# A nanobody against a GntR-family transcriptional regulator

The nanobody covers a surface of helices and loops on its target, a GntR-family transcriptional regulator from Actinomycetes. Leucines, isoleucines and prolines give this surface a hydrophobic character, while glutamine, threonine, arginine and aspartate offer polar partners.

Target sequence: MSLAIRIRDEDPTPPYEQLRAQIATAIVTGQLATGTRIPPVRQLARDLGVATGTVARAYKELEQAGLVSTGRGAGTRVTGTASTTSPDPLDALAEDFVARARALGSPDEAIREAVTSQLT

Starting nanobody: QVQLQESGGGLVQPGGSLRLSCAASGFTNLFDADNWVRQAPGEGREWVSSILDYIGKPYYADSVKGRFTIARDNVKNTLYLLMDSLKSDDTAVYYCARVDGGDYPDPSYYDSWGQGTQVTVSS

Folding the sequences together gives this model.
């Protein structure tokens, strides 16, 4: 299952933070495995239709948080190190889930019930 | 590591149509691109088409643009290539392949490859 990246102009969150957060969540949830490459800045900017500075800033902040590292200029790879600067993986998943559920219009009671119904 | 298996090749007349499938096993990373590459007898590998999983956006080589359609079914974890208006020049072994976050129109970077399926357009 693949997860789409979406940058929304109507969202008051700046595009670079939207991108940073979505990549960070993908790393924490295992949708981007440790050691894999992420696209070059110019390629991702072209593919998403955003400025190269937007992608560059997102990548810089991910690197500063220890989630990716850049080799000898050839590429950027996922380090997958949540233990250095990242929040608890469960908390990151919960934050992302709640944000997406609210965007779908789900009220808080429905969100709680959806989670509860998945527990055994 | 991903396992890839093509199917759907065969013999078809010029102007005909064919649908190739590529079944994938294993997990897809967010920035994976799925690709079709072909190799005619005595020729090098030629990039045909790619689809970027993270935005669902297709890309095509000029030689097939308007005639071929790439699509992905994420529920079945299956990549498709719908080939219309086939020509004798399309005769080749067709491979599906995957790349993690790399330069998707350059097959030298592809991480996983299928075994290939033969497409023959009769003359």
């Amino acid at each position: 299952m693949s997860l789409a990246i979406r940058i929304r102009d109507e969202d008051p969150t700046p595009p670079y933070e939207q991108l940073r957060a979505q990549i960070a969540t993908a790393i924490v949830t295992g949708q981007l495995a440790t050691g894999t490459r992420i696209p070059p800045v110019r390629q991702l900017a072209r593919d998403l239709g955003v400025a190269t500075g937007t992608v560059a800033r997102a990548y810089k902040e991910l690197e500063q948080a220890g989630l990716v590292s850049t080799g000898r200029g050839a590429g950027t790879r996922v380090t997958g190190t949540a233990s250095t600067t990242s929040p608890d993986p469960l908390d990151a998943l919960a934050e992302d889930f709640v944000a997406r559920a609210r965007a779908l219009g789900s009220p808080d009671e429905a969100i709680r019930e959806a989670v509860t119904s998945q527990l055994t | 590591q991903v396992q890839l298996q093509e199917s759907g090749g065969g013999l078809v007349q010029p102007g005909g149509s064919l649908r190739l499938s590529c079944a994938a096993s294993g997990f897809t990373n967010l920035f994976d691109a799925d690709n079709w590459v072909r190799q005619a007898p005595g020729e090098g590998r030629e990039w045909v088409s790619s689809i970027l999983d993270y935005i669902g956006k297709p890309y095509y080589a000029d030689s097939v643009k308007g005639r071929f359609t790439i699509a992905r079914d994420n529920v079945k974890n299956t990549l498709y290539l719908l080939m219309d208006s086939l020509k004798s020049d399309d005769t080749a072994v067709y491979y599906c392949a995957r790349v993690d976050g790399g330069d998707y129109p350059d097959p030298s970077y592809y991480d996983s490859w299928g075994q290939g399926t033969q497409v023959t357009v009769s003359s």

All structures here are predicted, and every effect on binding is computed from them rather than measured. Numbering is sequential along each chain and follows no antibody scheme.

At the start, the binder's CDR1 loop places L30 and F31 against hydrophobic target residues, including I5 and L32. CDR2 gathers around target D47, and CDR3 reaches target R37 and Q43. Each trial makes one replacement in the parent, the best binder design so far.

## Trial 1: Y to F at position 54

Y54 in CDR2 lies against target I5, L44 and D47, hydrogen bonding to D47 and, backbone to backbone, to I5. With phenylalanine, predicted affinity is about the same, and the parent stays.

F54 touches target I5, L44 and L48 but makes neither hydrogen bond. The ring's hydrophobic contact probably matters more than the hydroxyl.

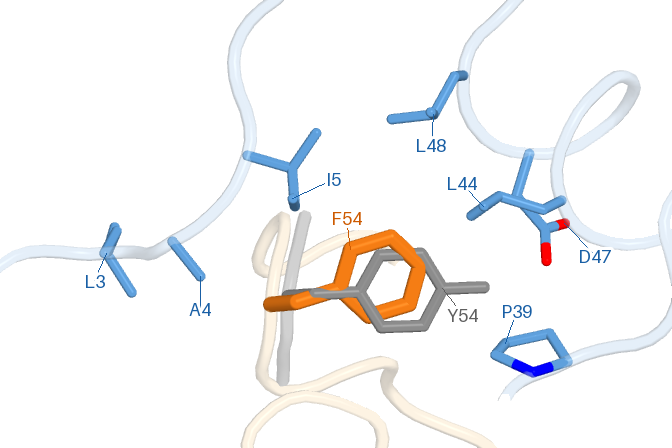
Y54 (gray) to F (orange), with target residues in blue, including I5, L44, D47 and L48. The close-ups each come from a single predicted structure, whose polar contacts are dashed; a bond that most other predictions lack is treated as absent in the text.

## Trial 2: L to T at position 30

L30 in CDR1 rests among target L3, I5 and L32, and its backbone hydrogen bonds to that of target Q31. Threonine is predicted to diminish binding greatly, so leucine remains.

The model cannot place T30 reliably. A short, polar side chain probably covers this hydrophobic patch poorly.

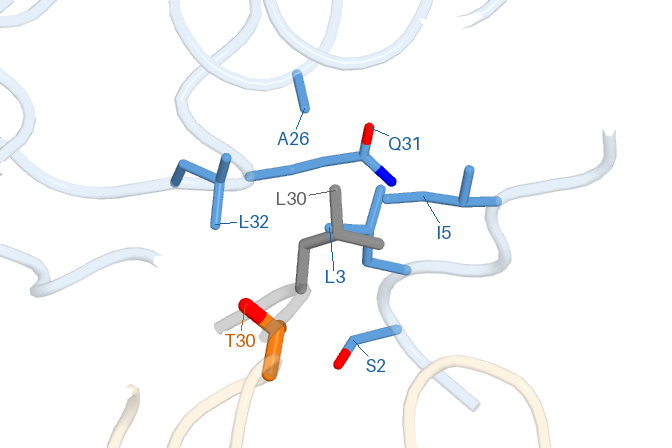
L30 to T, with target L3, I5, Q31 and L32.

## Trial 3: I to L at position 55

I55 in CDR2 contacts target D47. Leucine leaves predicted affinity essentially level and is not adopted.

L55 reaches target L48 as well as D47, while binder Y54 stops leaning on D47. The gain and loss may offset each other.

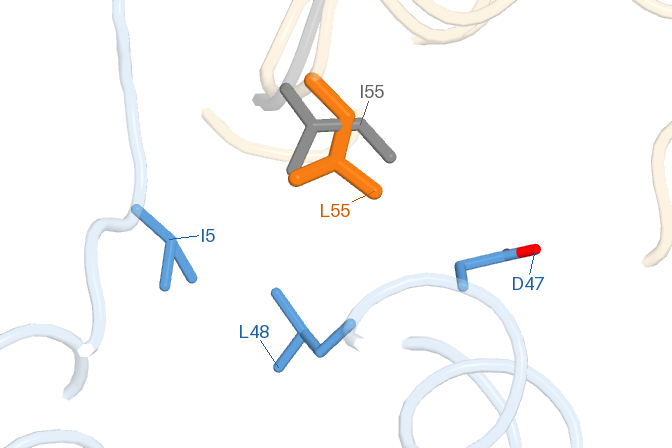
I55 to L, with target I5, D47 and L48.

## Trial 4: F to M at position 31

F31 in CDR1 sits among target I5, I23, L32, I38, P39 and L44. Predicted affinity falls sharply with methionine, and the parent keeps F31.

No dependable placement emerges for M31. Methionine is also hydrophobic, so the loss suggests that this pocket needs the breadth and rigidity of a ring.

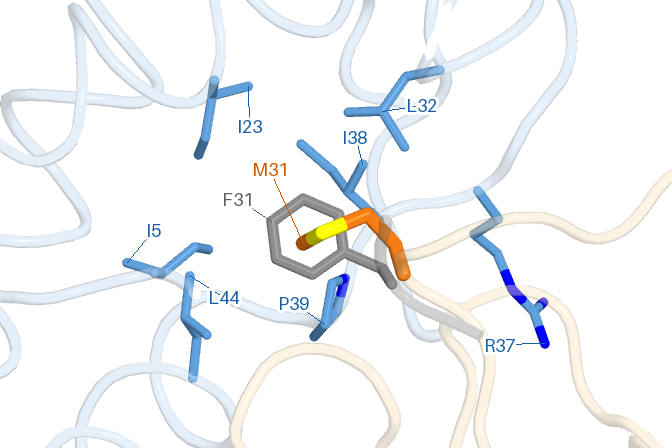
F31 to M, with target I5, I23, L32, I38, P39 and L44.

## Trial 5: P to G at position 105

P105 in CDR3 has no consistent contact with the target. Glycine is predicted to boost binding, and this design becomes the parent.

G105 makes no lasting contact either. Elsewhere, binder N29 gains contact with target T36, and binder Y54 no longer rests against target D47. Removing proline's backbone constraint may let CDR3 settle better, but the contacts offer no direct explanation.

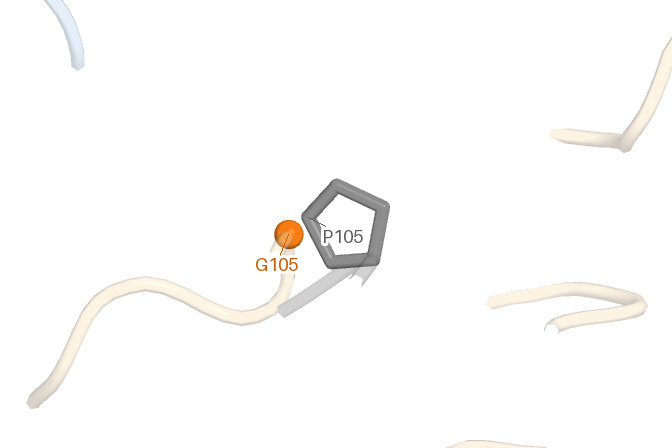
P105 to G, with no target residue near enough to show.

## Trial 6: N to I at position 29

N29 in CDR1 touches target L32 and T36 and hydrogen bonds to the backbone of target A33. With isoleucine, predicted affinity falls, so asparagine stays.

I29 retains only the contact with target T36. Its side chain cannot hydrogen bond, and losing the link to A33 likely contributes to the decline.

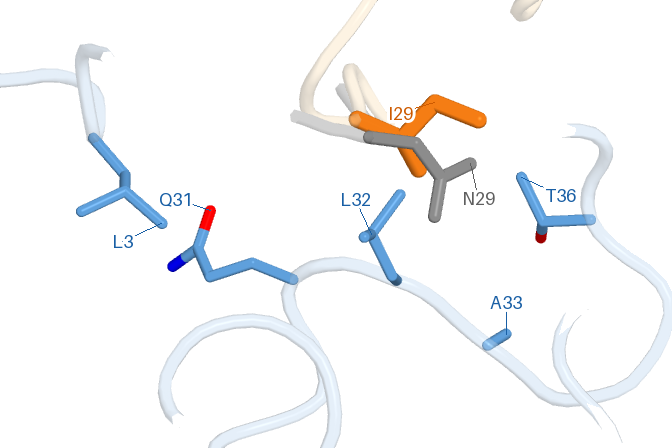
N29 to I, with target L32, A33 and T36.

## Trial 7: L to K at position 30

Binder L30 still meets target L3, I5 and L32 and pairs with the backbone of target Q31. Lysine brings a large fall in predicted affinity and is discarded.

The position of K30 is too uncertain to assign contacts. Lysine has the length that threonine lacks, but its charge is probably costly among hydrophobic neighbors.

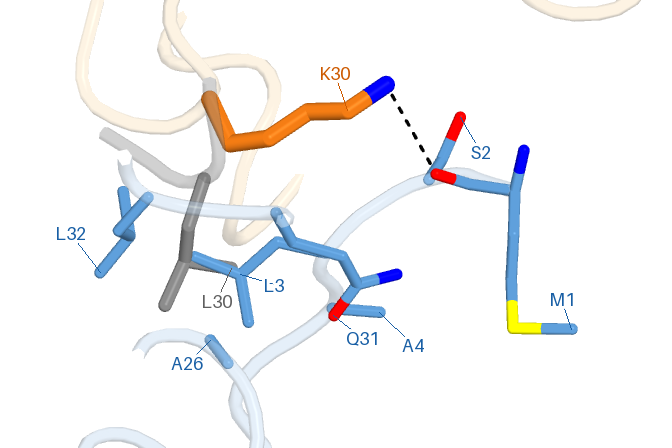
L30 to K, with target L3, A26, Q31 and L32.

## Trial 8: D to S at position 100

In the parent, D100 of CDR3 only grazes target T36 and R37. Predicted affinity rises with serine, which is carried forward alongside G105.

S100 makes a backbone hydrogen bond to target R37, as D100 does in the starting design, and binder Y59 settles against target D47. A small, neutral residue may ease the backbone's approach, whereas aspartate brings a charge that forms no salt bridge with the target.

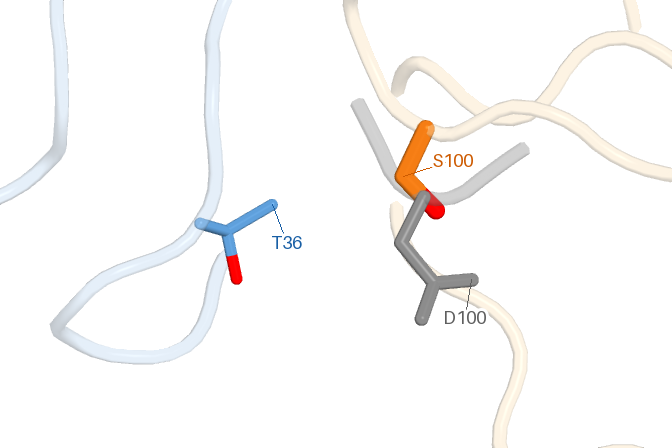
D100 to S, with target T36.

## Trial 9: I to N at position 55

Binder I55 now touches target I5 as well as D47. Asparagine is predicted to diminish binding, and the parent is retained.

N55 only brushes target D47, and binder Y59 no longer rests on that residue. Binder F31 and Y54 gain contact with target I5 and L48, respectively, and binder Y109 adds a backbone hydrogen bond to target R37. These gains apparently do not make up for the nonpolar surface lost at position 55.

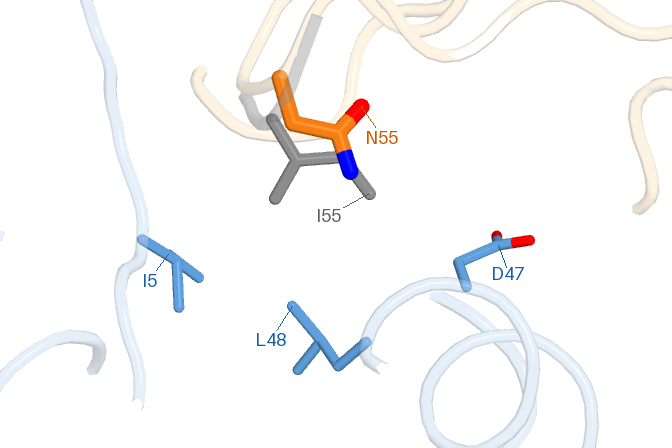
I55 to N, with target I5, D47 and L48.

## Trial 10: I to L at position 55

Leucine again replaces binder I55, which contacts target I5 and D47 in a parent now carrying S100 and G105. Predicted affinity hardly moves, so isoleucine stays.

L55 trades target I5 for L48 and keeps D47. Binder F31 gains contact with target I5, while binder N29 loses target T36. Either branched hydrophobic side chain seems to suit this position.

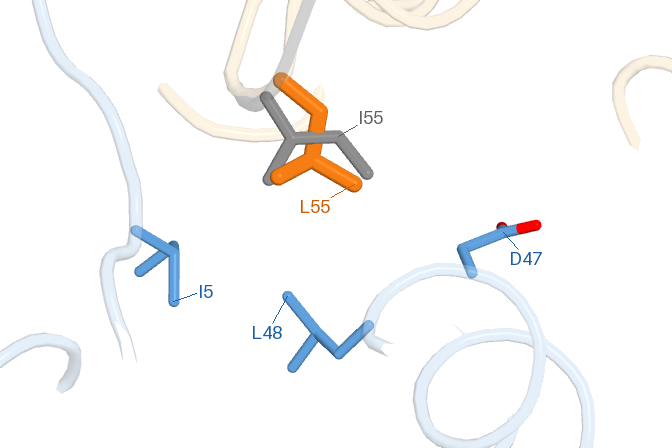
I55 to L, with target I5, D47 and L48.

## Trial 11: G to P at position 102

G102 in CDR3 makes a backbone hydrogen bond to target Q43. Predicted affinity falls steeply with proline, and glycine is kept.

P102 preserves that bond and touches target R37, P39 and P40. Binder D103 gains a salt bridge to target R37, binder Y54 a hydrogen bond to target D47, and binder F31 contact with target I5. However, binder N29 loses its packing against target T36, as do binder Y59 and Y104 against target D47. Proline may force a loop shape that fits poorly overall despite the new contacts.

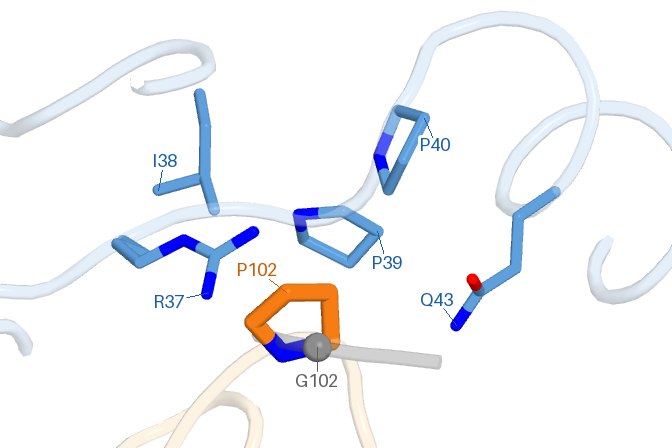
G102 to P, with target R37, P39, P40 and Q43.

## Trial 12: D to G at position 53

D53 in CDR2 has only glancing contact with target L3. The replacement is predicted to boost binding, so G53 joins S100 and G105 in the parent.

G53 is similarly peripheral. Binder N29 gains a hydrogen bond to target T36, and binder F31 and Y54 reach target I5 and L48, respectively, although binder Y59 stops leaning on target D47. The benefit is probably indirect, arising from backbone freedom beside Y54 or from removal of the charge.

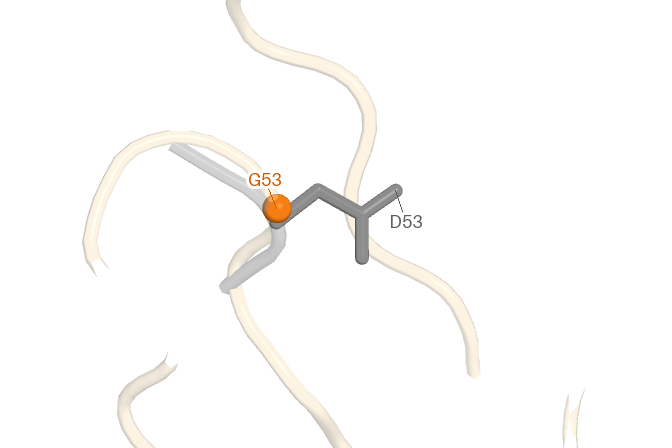
D53 to G, with no target residue near enough to show.

## Trial 13: V to L at position 99

V99 in CDR3 makes no sustained contact with the target. Leucine is predicted to diminish binding severely and is not kept.

L99 just skims target R37. Binder N29 loses both its packing and its hydrogen bond with target T36, while binder Y54 exchanges contact with target L48 for a hydrogen bond to D47. The larger side chain may disturb how the binder's loops sit against one another.

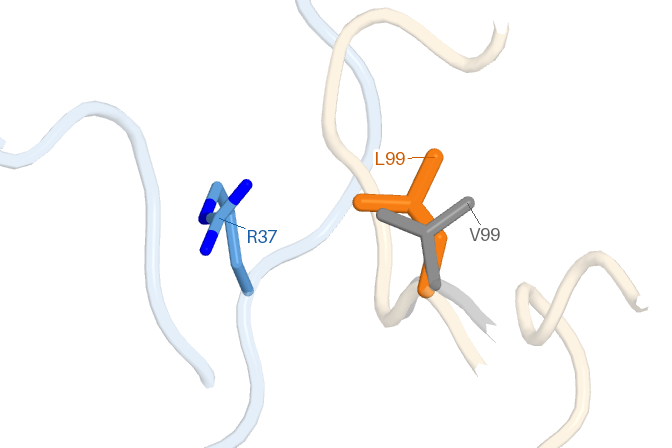
V99 to L, with target R37.

## Trial 14: G to V at position 101

G101 in CDR3 passes lightly over target R37, I38, P39 and P40. Valine causes a large fall in predicted affinity, leaving the parent unchanged.

V101 presses against target R37 and I38. Binder L52 loses contact with target D47, and binder Y59 loses its hydrogen bond there. Binder Y54 leaves target L48 to touch and hydrogen bond to D47. Added bulk so close to the target may shift the binder and unsettle CDR2.

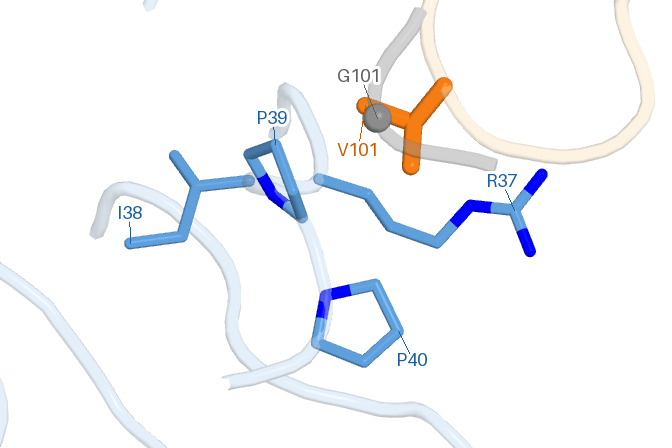
G101 to V, with target R37, I38, P39 and P40.

## Trial 15: L to I at position 30

Binder L30 now contacts target L3, A4, I5 and L32 and keeps its backbone bond to target Q31. With isoleucine, predicted affinity falls sharply, so leucine stays.

I30 still touches target L3, I5 and L32 but loses A4 and the Q31 bond. Neighboring binder N29 loses its hydrogen bonds to target A33 and T36 and its packing on T36, while binder Y54 gains contact and a hydrogen bond with target D47. Isoleucine, like threonine, branches next to the backbone, which may distort this stretch of CDR1. Together with the lysine result, this suggests a need for both leucine's shape and its hydrophobicity.

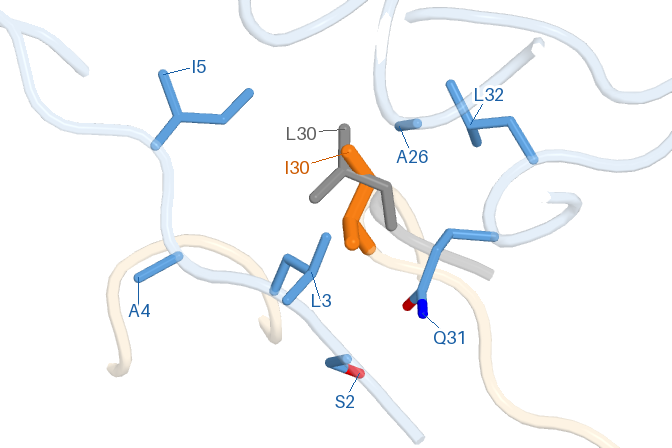
L30 to I, with target L3, A4, I5, Q31 and L32.

## The resulting design

The best design comes from trial 12 and combines D to G at position 53, D to S at position 100 and P to G at position 105. Its predicted affinity is far above that of the start, and its interface is modelled with moderate confidence.

Final nanobody: QVQLQESGGGLVQPGGSLRLSCAASGFTNLFDADNWVRQAPGEGREWVSSILGYIGKPYYADSVKGRFTIARDNVKNTLYLLMDSLKSDDTAVYYCARVSGGDYGDPSYYDSWGQGTQVTVSS

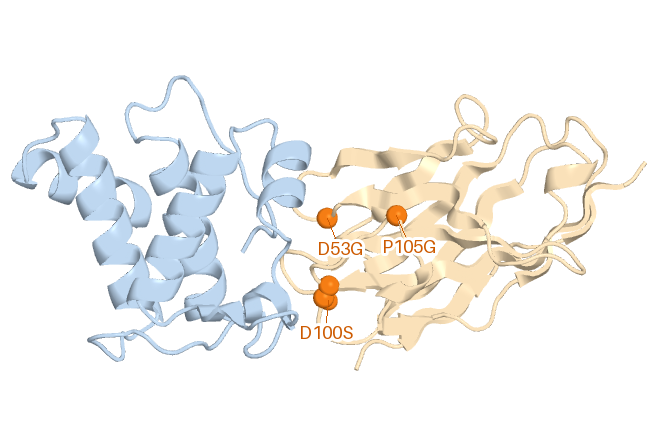
The final complex, with the target pale blue, the binder pale orange and the replacements at positions 53, 100 and 105 as orange spheres.

## What this target wants from a binder

The predictions favor a closely fitted hydrophobic anchor in CDR1: leucine at position 30 against target L3, I5 and L32, and phenylalanine at 31 in the pocket that includes target I23, I38 and L44. Asparagine at 29 adds hydrogen bonds to target A33 and T36. Even isoleucine at 30 or methionine at 31 is strongly disfavored.

In CDR2, the models accept tyrosine or phenylalanine at 54 and isoleucine or leucine at 55, where polar asparagine fares worse. Binder L52, Y59 and Y104 also engage target D47, though no trial tests them.

Around these contacts, the predictions favor small residues: glycine at 53 and 105 and serine at 100. They argue against the larger side chains tried in CDR3, namely leucine at 99, valine at 101 and proline at 102, even where these touch more of the target.